The target was a DUF6894 domain-containing protein from Bradyrhizobium, possibly just one domain of it, and the binder was a 119-residue nanobody (VHH).

Target sequence: MGRYYFHIRLREQLITDLEGSDFCDLAAARLEALAAARHILADAIRSGNENIPDAFVLADSEGRELESVPLASVLPDRLKH

Starting nanobody: QVQLVESGGGLVQPGGSLRLSCAASGFDFLYFIVYWVRQAPGKGPEWLSHMRIARNLIKYTDSVKGRFTISRDNAKNTLYLQMNSLKPDDTAVYYCVARPMNSPELQYWGQGTQVTVSS

Predicted starting complex, target first:
Amino acid sequence: MGRYYFHIRLREQLITDLEGSDFCDLAAARLEALAAARHILADAIRSGNENIPDAFVLADSEGRELESVPLASVLPDRLKH
Amino acid sequence: QVQLVESGGGLVQPGGSLRLSCAASGFDFLYFIVYWVRQAPGKGPEWLSHMRIARNLIKYTDSVKGRFTISRDNAKNTLYLQMNSLKPDDTAVYYCVARPMNSPELQYWGQGTQVTVSS
């Protein structure tokens, strides 16, 4: 069990998650980030909003960046640029 | 100009249900922590629930857990509170509050919507 922080990369800015959430492990936190990415992209497509995050950056309670999850990673490979 | 506008309040009998809405404008709702807060007559503000960018990052205070559900629609820039099994003690003005994820000292409050639970 660990506390994971879902920071948001938006261009050169990192928007920090100050609260965090508990997950069994990093893999569980990654699944949540992927689900969130799918929802954000679906909403963006429906609304035509292009102002979306570049990635989630998963971190631990010590501030270590454990993994970057690009929003584009949930797209089929042919749609990635 | 940041604006939050609550709606959906009213008079309801005990055991009833209401759905509150909060329409936001002037900012990108996606990058905010969004809250429902209520204030009963003669009492201080009570935090009820909040959610962050990911839909499963939701917390509730114990008094509403299982009865109230927070949700949001980022495409519509709208926050919702579904209230079931309402009790007289739920009578209050309900406020929508939004705070930037990385600047918790900044707060934007709506005008509130009255919920009255009475026979």
């Amino acid at each position: 069990m660990g506390r994971y922080y879902f920071h948001i990369r938006l261009r050169e800015q990192l928007i920090t998650d100050l609260e965090g959430s508990d997950f069994c492990d990093l893999a569980a936190a990654r699944l949540e980030a992927l689900a969130a990415a799918r929802h954000i992209l679906a909403d963006a497509i429906r609304s035509g909003n292009e102002n979306i995050p570049d990635a989630f950056v998963l971190a631990d309670s010590e501030g270590r960046e454990l993994e970057s999850v690009p929003l584009a990673s949930v797209l089929p490979d042919r749609l990635k640029h | 100009q940041v604006q939050l506008v609550e709606s959906g309040g009213g008079l309801v009998q005990p055991g009833g249900s209401l759905r509150l809405s909060c329409a936001a404008s002037g900012f990108d709702f996606l990058y905010f922590i969004v809250y429902w807060v209520r204030q009963a007559p003669g009492k201080g503000p009570e935090w009820l629930s909040h959610m962050r960018i990911a839909r499963n990052l939701i917390k509730y205070t114990d008094s509403v857990k299982g009865r109230f559900t927070i949700s949001r629609d980022n495409a519509k820039n709208t926050l919702y509170l579904q209230m079931n099994s309402l009790k007289p003690d739920d009578t209050a003005v309900y406020y929508c509050v939004a705070r930037p994820m990385n600047s918790p000292e900044l707060q934007y409050w709506g005008q509130g919507t009255q919920v009255t639970v009475s026979s």

Residues are numbered sequentially along each chain, not by an antibody scheme. The site spanned strands, helices and loops of the target, combining hydrophobic residues (including F6, I8, L10, I15, I40, P53 and F56) with acidic ones (D17, E19, E32 and D43). All structures and effects on binding were computed, not measured. Each trial mutated the incumbent, meaning the best design up to that point.

## Trial 1: L30->P and N102->D

With L30->P in CDR1 and N102->D in CDR3, the nanobody was predicted to bind less tightly, and the starting design stayed. L30 had rested against target I40 and P53, while N102 had only grazed target Q13 to T16 and L18. The variant could not be placed reliably on the target, and this trial alone could not assign the loss to either mutation.

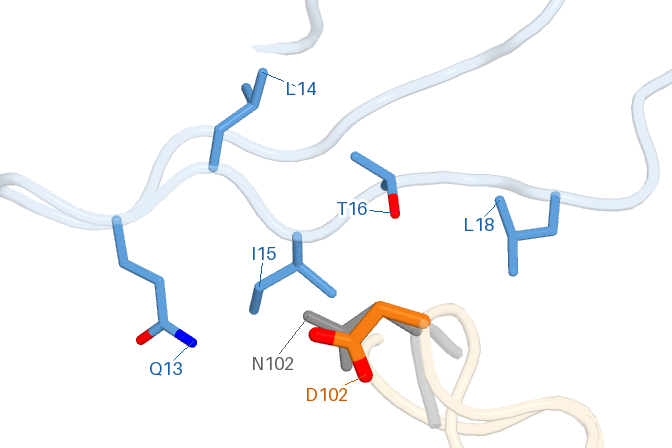
N102->D near target Q13, L14, I15, T16 and L18, with the old side chain gray, the new one orange and target residues blue. Dashes in these pictures mark polar contacts in a single prediction; some don't hold up in repeat predictions, and the text doesn't count them.

## Trial 2: R52->S

The R52->S variant, altered in CDR2, was modelled as a weaker binder than the incumbent and was dropped. R52 had formed salt bridges with target D17 and E19 and hydrogen bonds with S21 and the G20 backbone. Serine held no steady contact, probably because it lacked both the reach and the positive charge to engage this acidic loop.

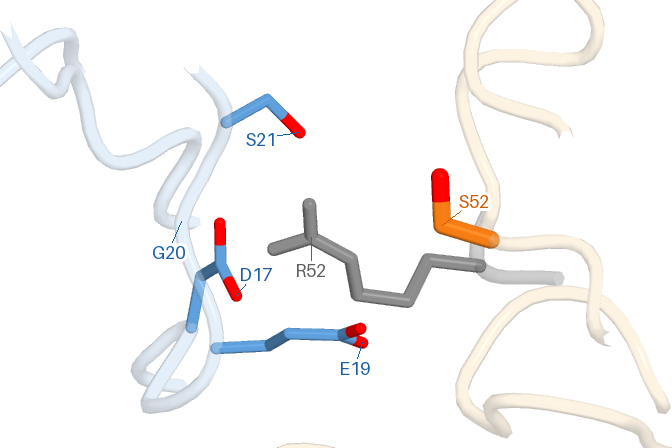
R52->S with target D17, E19, G20 and S21.

## Trial 3: Y31->R

The Y31->R variant, changed in CDR1, was computed to be a far worse binder than the incumbent. The tyrosine had lain against target I8, L10, I15 and P53 and hydrogen-bonded to the N51 backbone. No dependable pose emerged for the variant, but a charged group would plausibly be a poor replacement for an aromatic ring on so hydrophobic a patch.

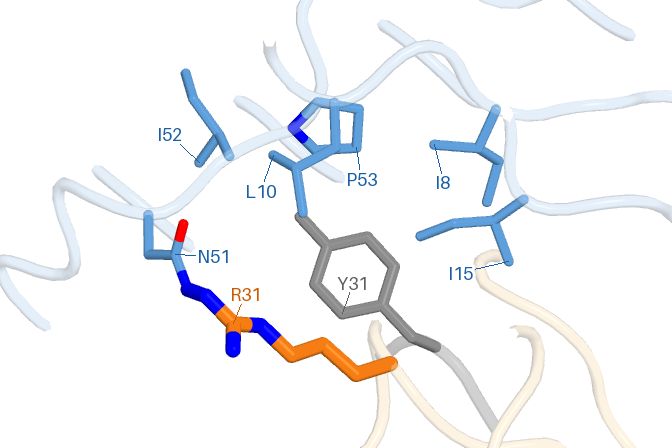
Y31->R with target I8, L10, I15, N51, I52 and P53.

## Trial 4: F29->M and P104->E

In the variant carrying F29->M in CDR1 and P104->E in CDR3, predicted recognition of the target improved, and it became the incumbent. Position 29 had no steady target contact before or after. P104 had leaned on target L18, which the glutamate only brushed. Elsewhere, binder D28 lost its hydrogen bond to target N51, and binder I53 left target I40. These contacts did not explain the gain, and neither mutation was tested alone.

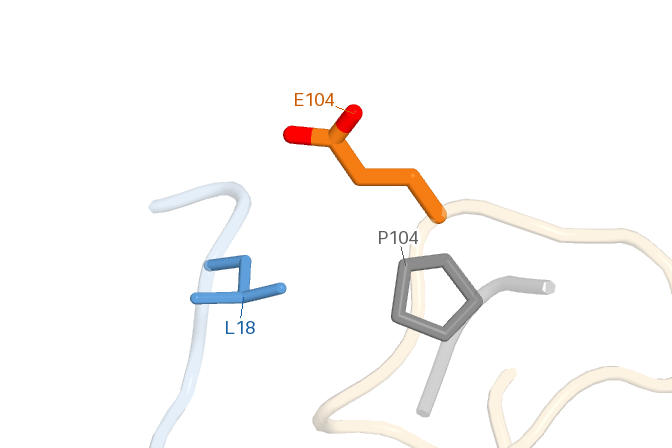
P104->E beside target L18.

## Trial 5: L30->F

With L30->F, the nanobody was expected to bind less tightly than the incumbent. Phenylalanine kept the leucine's contacts with target I40 and P53 and also reached I8. However, binder M101 came off target I15, and framework N74 came off target D43. The bulkier ring may have gained its extra contact at the expense of the surrounding fit.

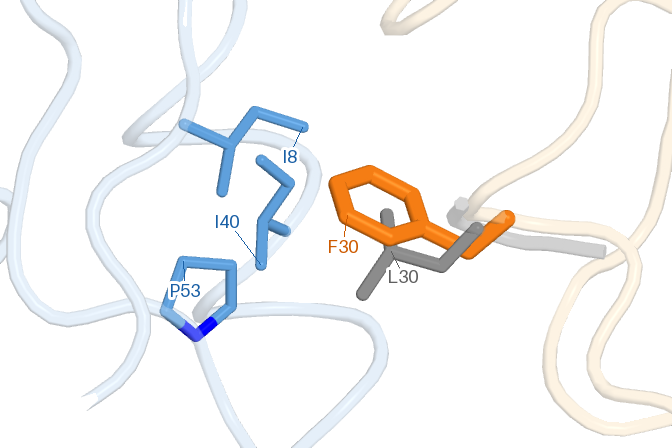
L30->F with target I8, I40 and P53.

## Trial 6: L30->I

The L30->I variant was built from the same incumbent and was the weaker binder in the prediction. Isoleucine held on to target I40 but lost P53, although binder D28 regained its hydrogen bond to target N51. Isoleucine matches leucine in size but branches closer to the backbone, which suggested that shape mattered here as well as hydrophobicity.

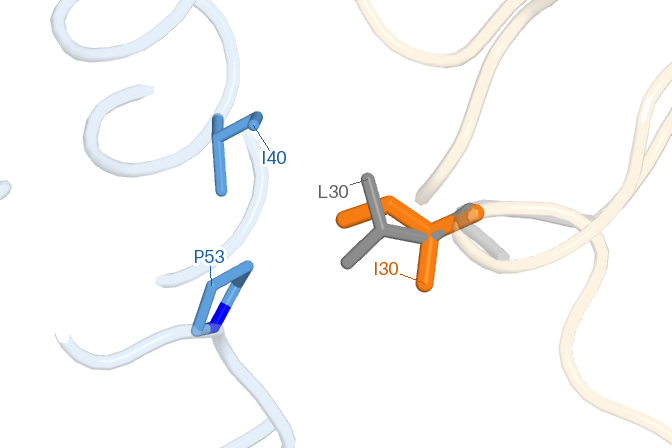
L30->I with target I40 and P53.

## Trial 7: L30->D

The L30->D variant was predicted to be a much worse binder than the incumbent, so leucine stayed. Aspartate gave up the packing against target I40 and P53 and put a negative charge near target D43. Binder R55 gained a salt bridge to D43, while binder R52 lost its bridge to target E19. Lost hydrophobic contact combined with charge repulsion could explain why this cost more than either nonpolar replacement.

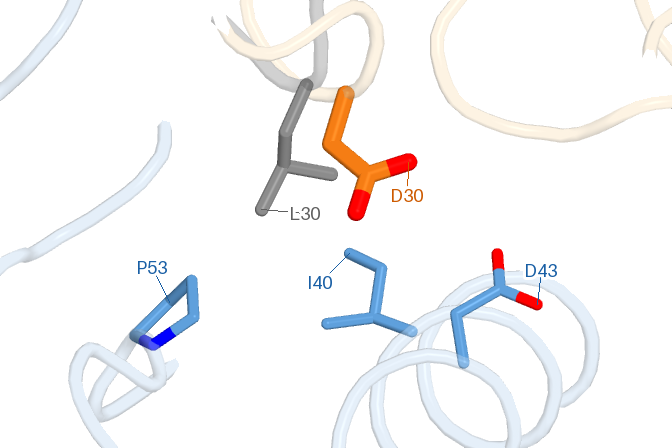
L30->D with target I40, D43 and P53.

## Trial 8: Y31->M

In the Y31->M variant, modelled recognition of the target was poorer than in the incumbent. Methionine still touched target I8 and I15 but no longer L10 or P53, and binder H50 lost its hold on target E19. A flexible nonpolar chain apparently replaced only part of the surface that the ring had supplied.

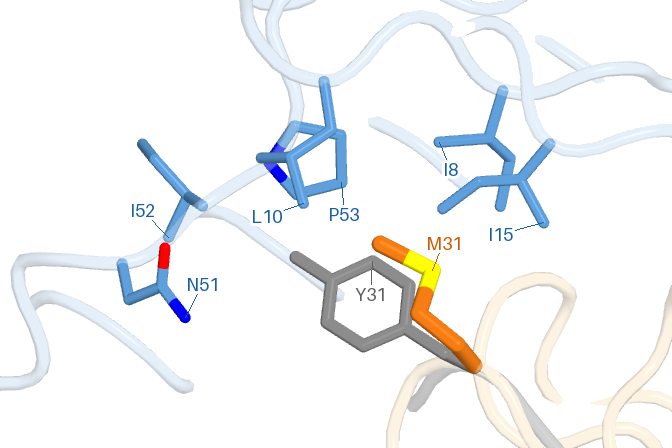
Y31->M with target I8, L10, I15, N51, I52 and P53.

## Trial 9: R55->W and M101->W

With R55->W in CDR2 and M101->W in CDR3, computed binding was far weaker, and both were discarded. In the incumbent, R55 only skimmed target E32, whereas M101 nestled against target I8, I15 and D17. The variant had no trustworthy pose. Crowding at the already packed position 101 was a possible cause, but the effects of the two tryptophans could not be separated.

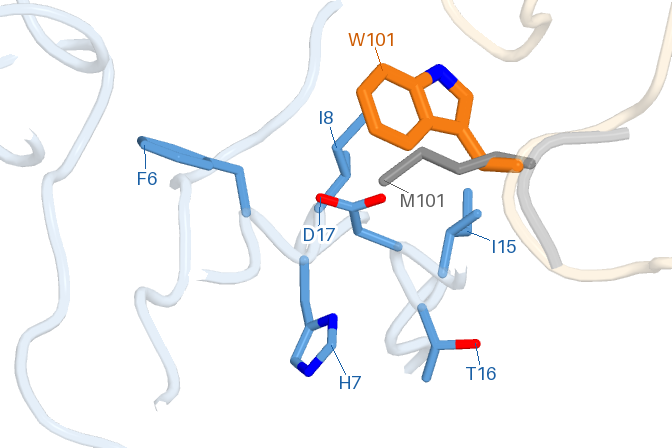
M101->W with target F6, H7, I8, I15, T16 and D17.

## Trial 10: A54->G and R55->L

The variant with A54->G and R55->L, both in CDR2, was predicted to be neither clearly stronger nor weaker, and the incumbent stayed. Position 54 remained in only glancing contact, while L55 settled against target F6 and F56. Target E19 changed partners, gaining binder I33 and a salt bridge from R99 while losing H50 and the bridge from R52. The gains and losses may have roughly cancelled.

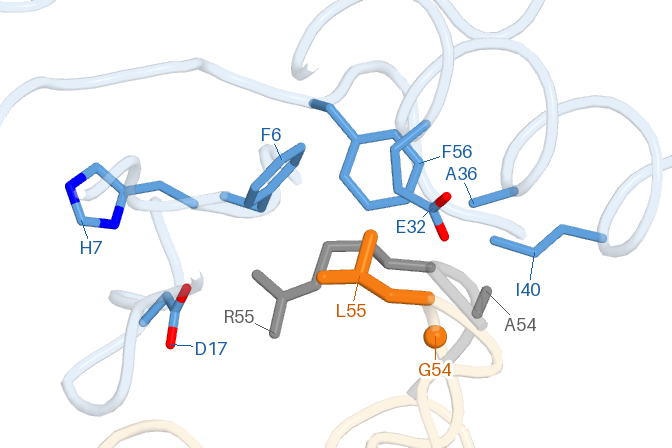
R55->L and A54->G with target residues including F6, E32, A36, I40 and F56.

## Trial 11: N102->D

The N102->D variant was modelled as a better binder than the incumbent and replaced it. Asparagine had by now been lying against target I15, and aspartate added T16. No salt bridge appeared, so a closer local fit may have mattered more than charge pairing. The result also pointed to L30->P as the likely liability in trial 1, although the background had changed since then.

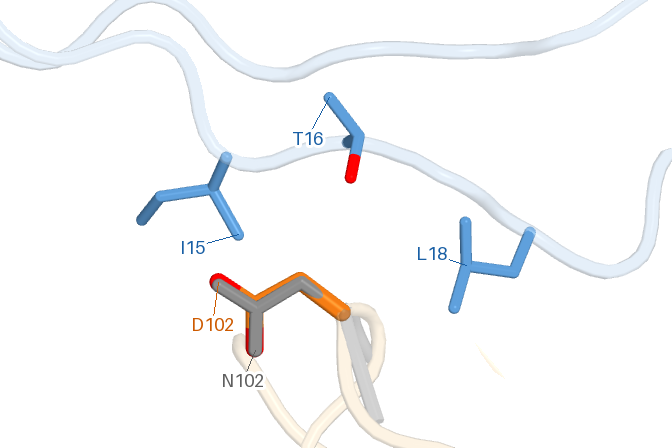
N102->D with target I15, T16 and L18.

## Trial 12: I33->R and I53->M

In the variant with I33->R in CDR1 and I53->M in CDR2, predicted recognition was about equal to the incumbent's, and neither mutation was kept. Arginine, like the isoleucine before it, merely grazed target E19, so a nearby opposite charge was not enough to make a salt bridge. Methionine reproduced the contacts of I53 with target F6 and F56, consistent with a conservative hydrophobic swap.

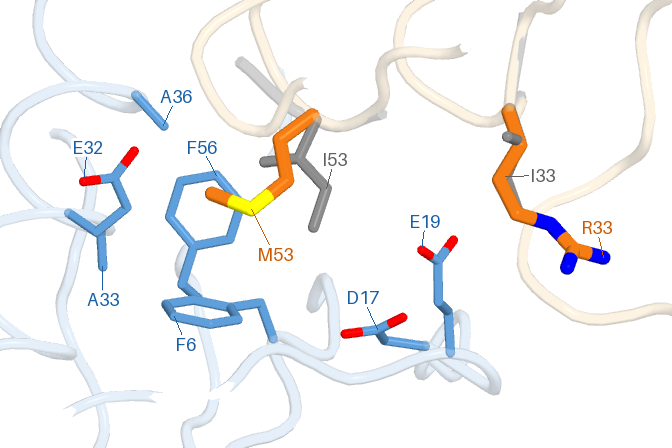
I53->M and I33->R with target residues including F6, E19 and F56.

## Trial 13: Y31->R

With Y31->R, now made in the updated incumbent, the nanobody was again predicted to bind less tightly. Of the tyrosine's contacts with target I8, L10, I15 and P53, arginine retained only I15, and the pose shifted. Together with the methionine result, this suggested that the patch needed broad nonpolar coverage.

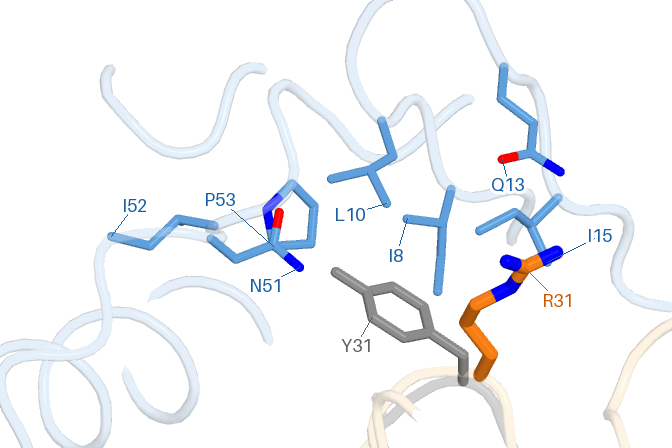
Y31->R with target residues including I8, L10, Q13, I15 and P53.

## Trial 14: L57->K

The L57->K variant, altered in CDR2, was computed to be the stronger binder and became the incumbent. Leucine had touched target F6 and E32, whereas lysine formed a salt bridge with E32. The nanobody shifted, and its R55 now lay against target F6, hydrogen-bonded to S21 and also bridged to E32. This pairing around the acidic helix residue apparently outweighed the loss of binder H50's contacts with target E19 and binder R52's bridge to target D17.

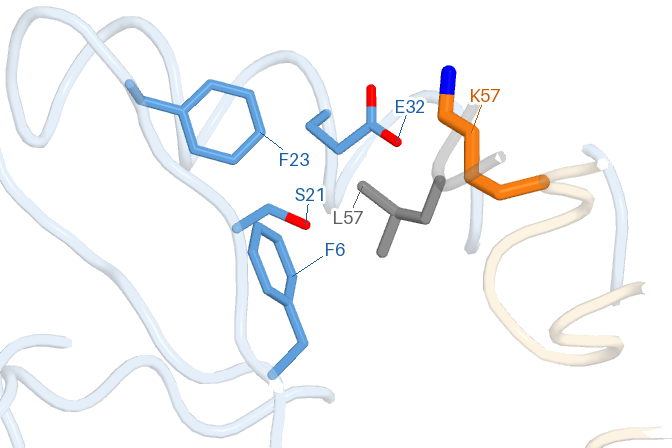
L57->K with target F6, S21, F23 and E32.

## Trial 15: R55->S

The R55->S variant was predicted to be a far worse binder than the incumbent. Serine lost the arginine's interactions with target F6, S21 and E32, and only just reached E32 and A36. New backbone hydrogen bonds from CDR3 to target T16 and L18 did not compensate, nor did a restored bridge from binder R52 to target D17. R55 had been replaceable in trial 10, by leucine alongside A54->G, so its importance probably depended on the new pose, though leucine had also offered packing that serine could not.

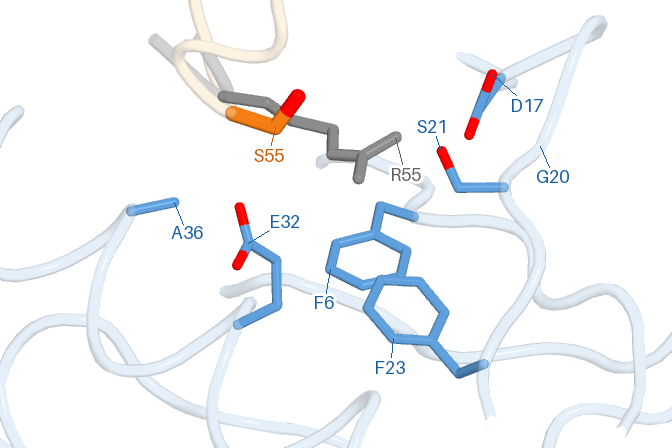
R55->S with target residues including F6, S21, E32 and A36.

## Trial 16: R52->D

In the R52->D variant, computed recognition of the target was far poorer, and the incumbent stayed. R52 had still hydrogen-bonded to target S21 and the G20 backbone, while aspartate made no lasting contact. Binder R55 also lost its polar bonds to target S21 and E32, and binder L30 left target P53. A negative charge facing target D17 and E19 was probably repelled, which would fit a larger penalty than serine had incurred.

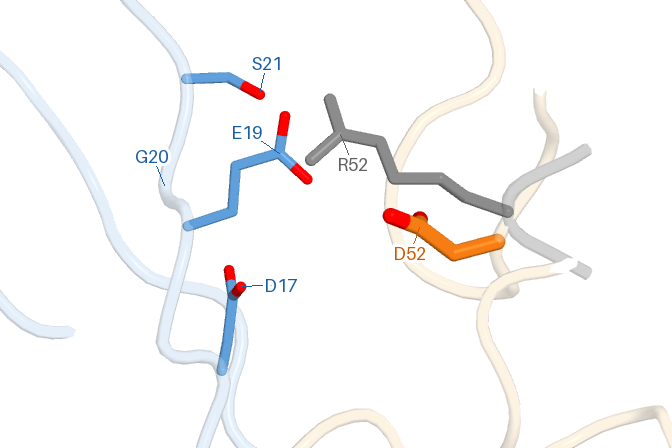
R52->D with target D17, E19, G20 and S21.

## The resulting design

The best design was the incumbent from trial 14, carrying F29->M, L57->K, N102->D and P104->E. It was predicted to bind far better than the starting nanobody, with a confidently modelled interface.

Final nanobody: QVQLVESGGGLVQPGGSLRLSCAASGFDMLYFIVYWVRQAPGKGPEWLSHMRIARNKIKYTDSVKGRFTISRDNAKNTLYLQMNSLKPDDTAVYYCVARPMDSEELQYWGQGTQVTVSS

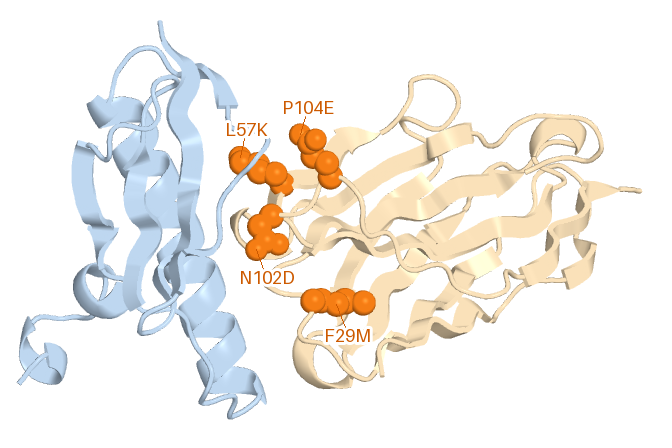
The final complex, with the target pale blue, the binder pale orange and side chains that differ from the start as orange spheres.

## What the target wanted

On the hydrophobic part of the site, the predictions favored leucine at binder position 30, against target I40 and P53, and tyrosine at 31, across target I8, L10 and I15. In CDR3 they favored aspartate at 102, beside target I15 and T16. Binder M101 packed nearby but was never varied alone, and M29 and E104 were supported only as a pair.

On the acidic part, they favored long, positively charged CDR2 side chains: arginine at 52 for target G20 and S21, arginine at 55 for target F6, S21 and E32, and lysine at 57 for target E32. Binder R72 and R99 added salt bridges to target D43 and E19, respectively, but went untested.

The predictions argued against acidic residues at binder positions 30 and 52, a bulkier or differently branched side chain at 30, arginine or methionine at 31, shortening either CDR2 arginine to serine, and tryptophans at 55 and 101 together.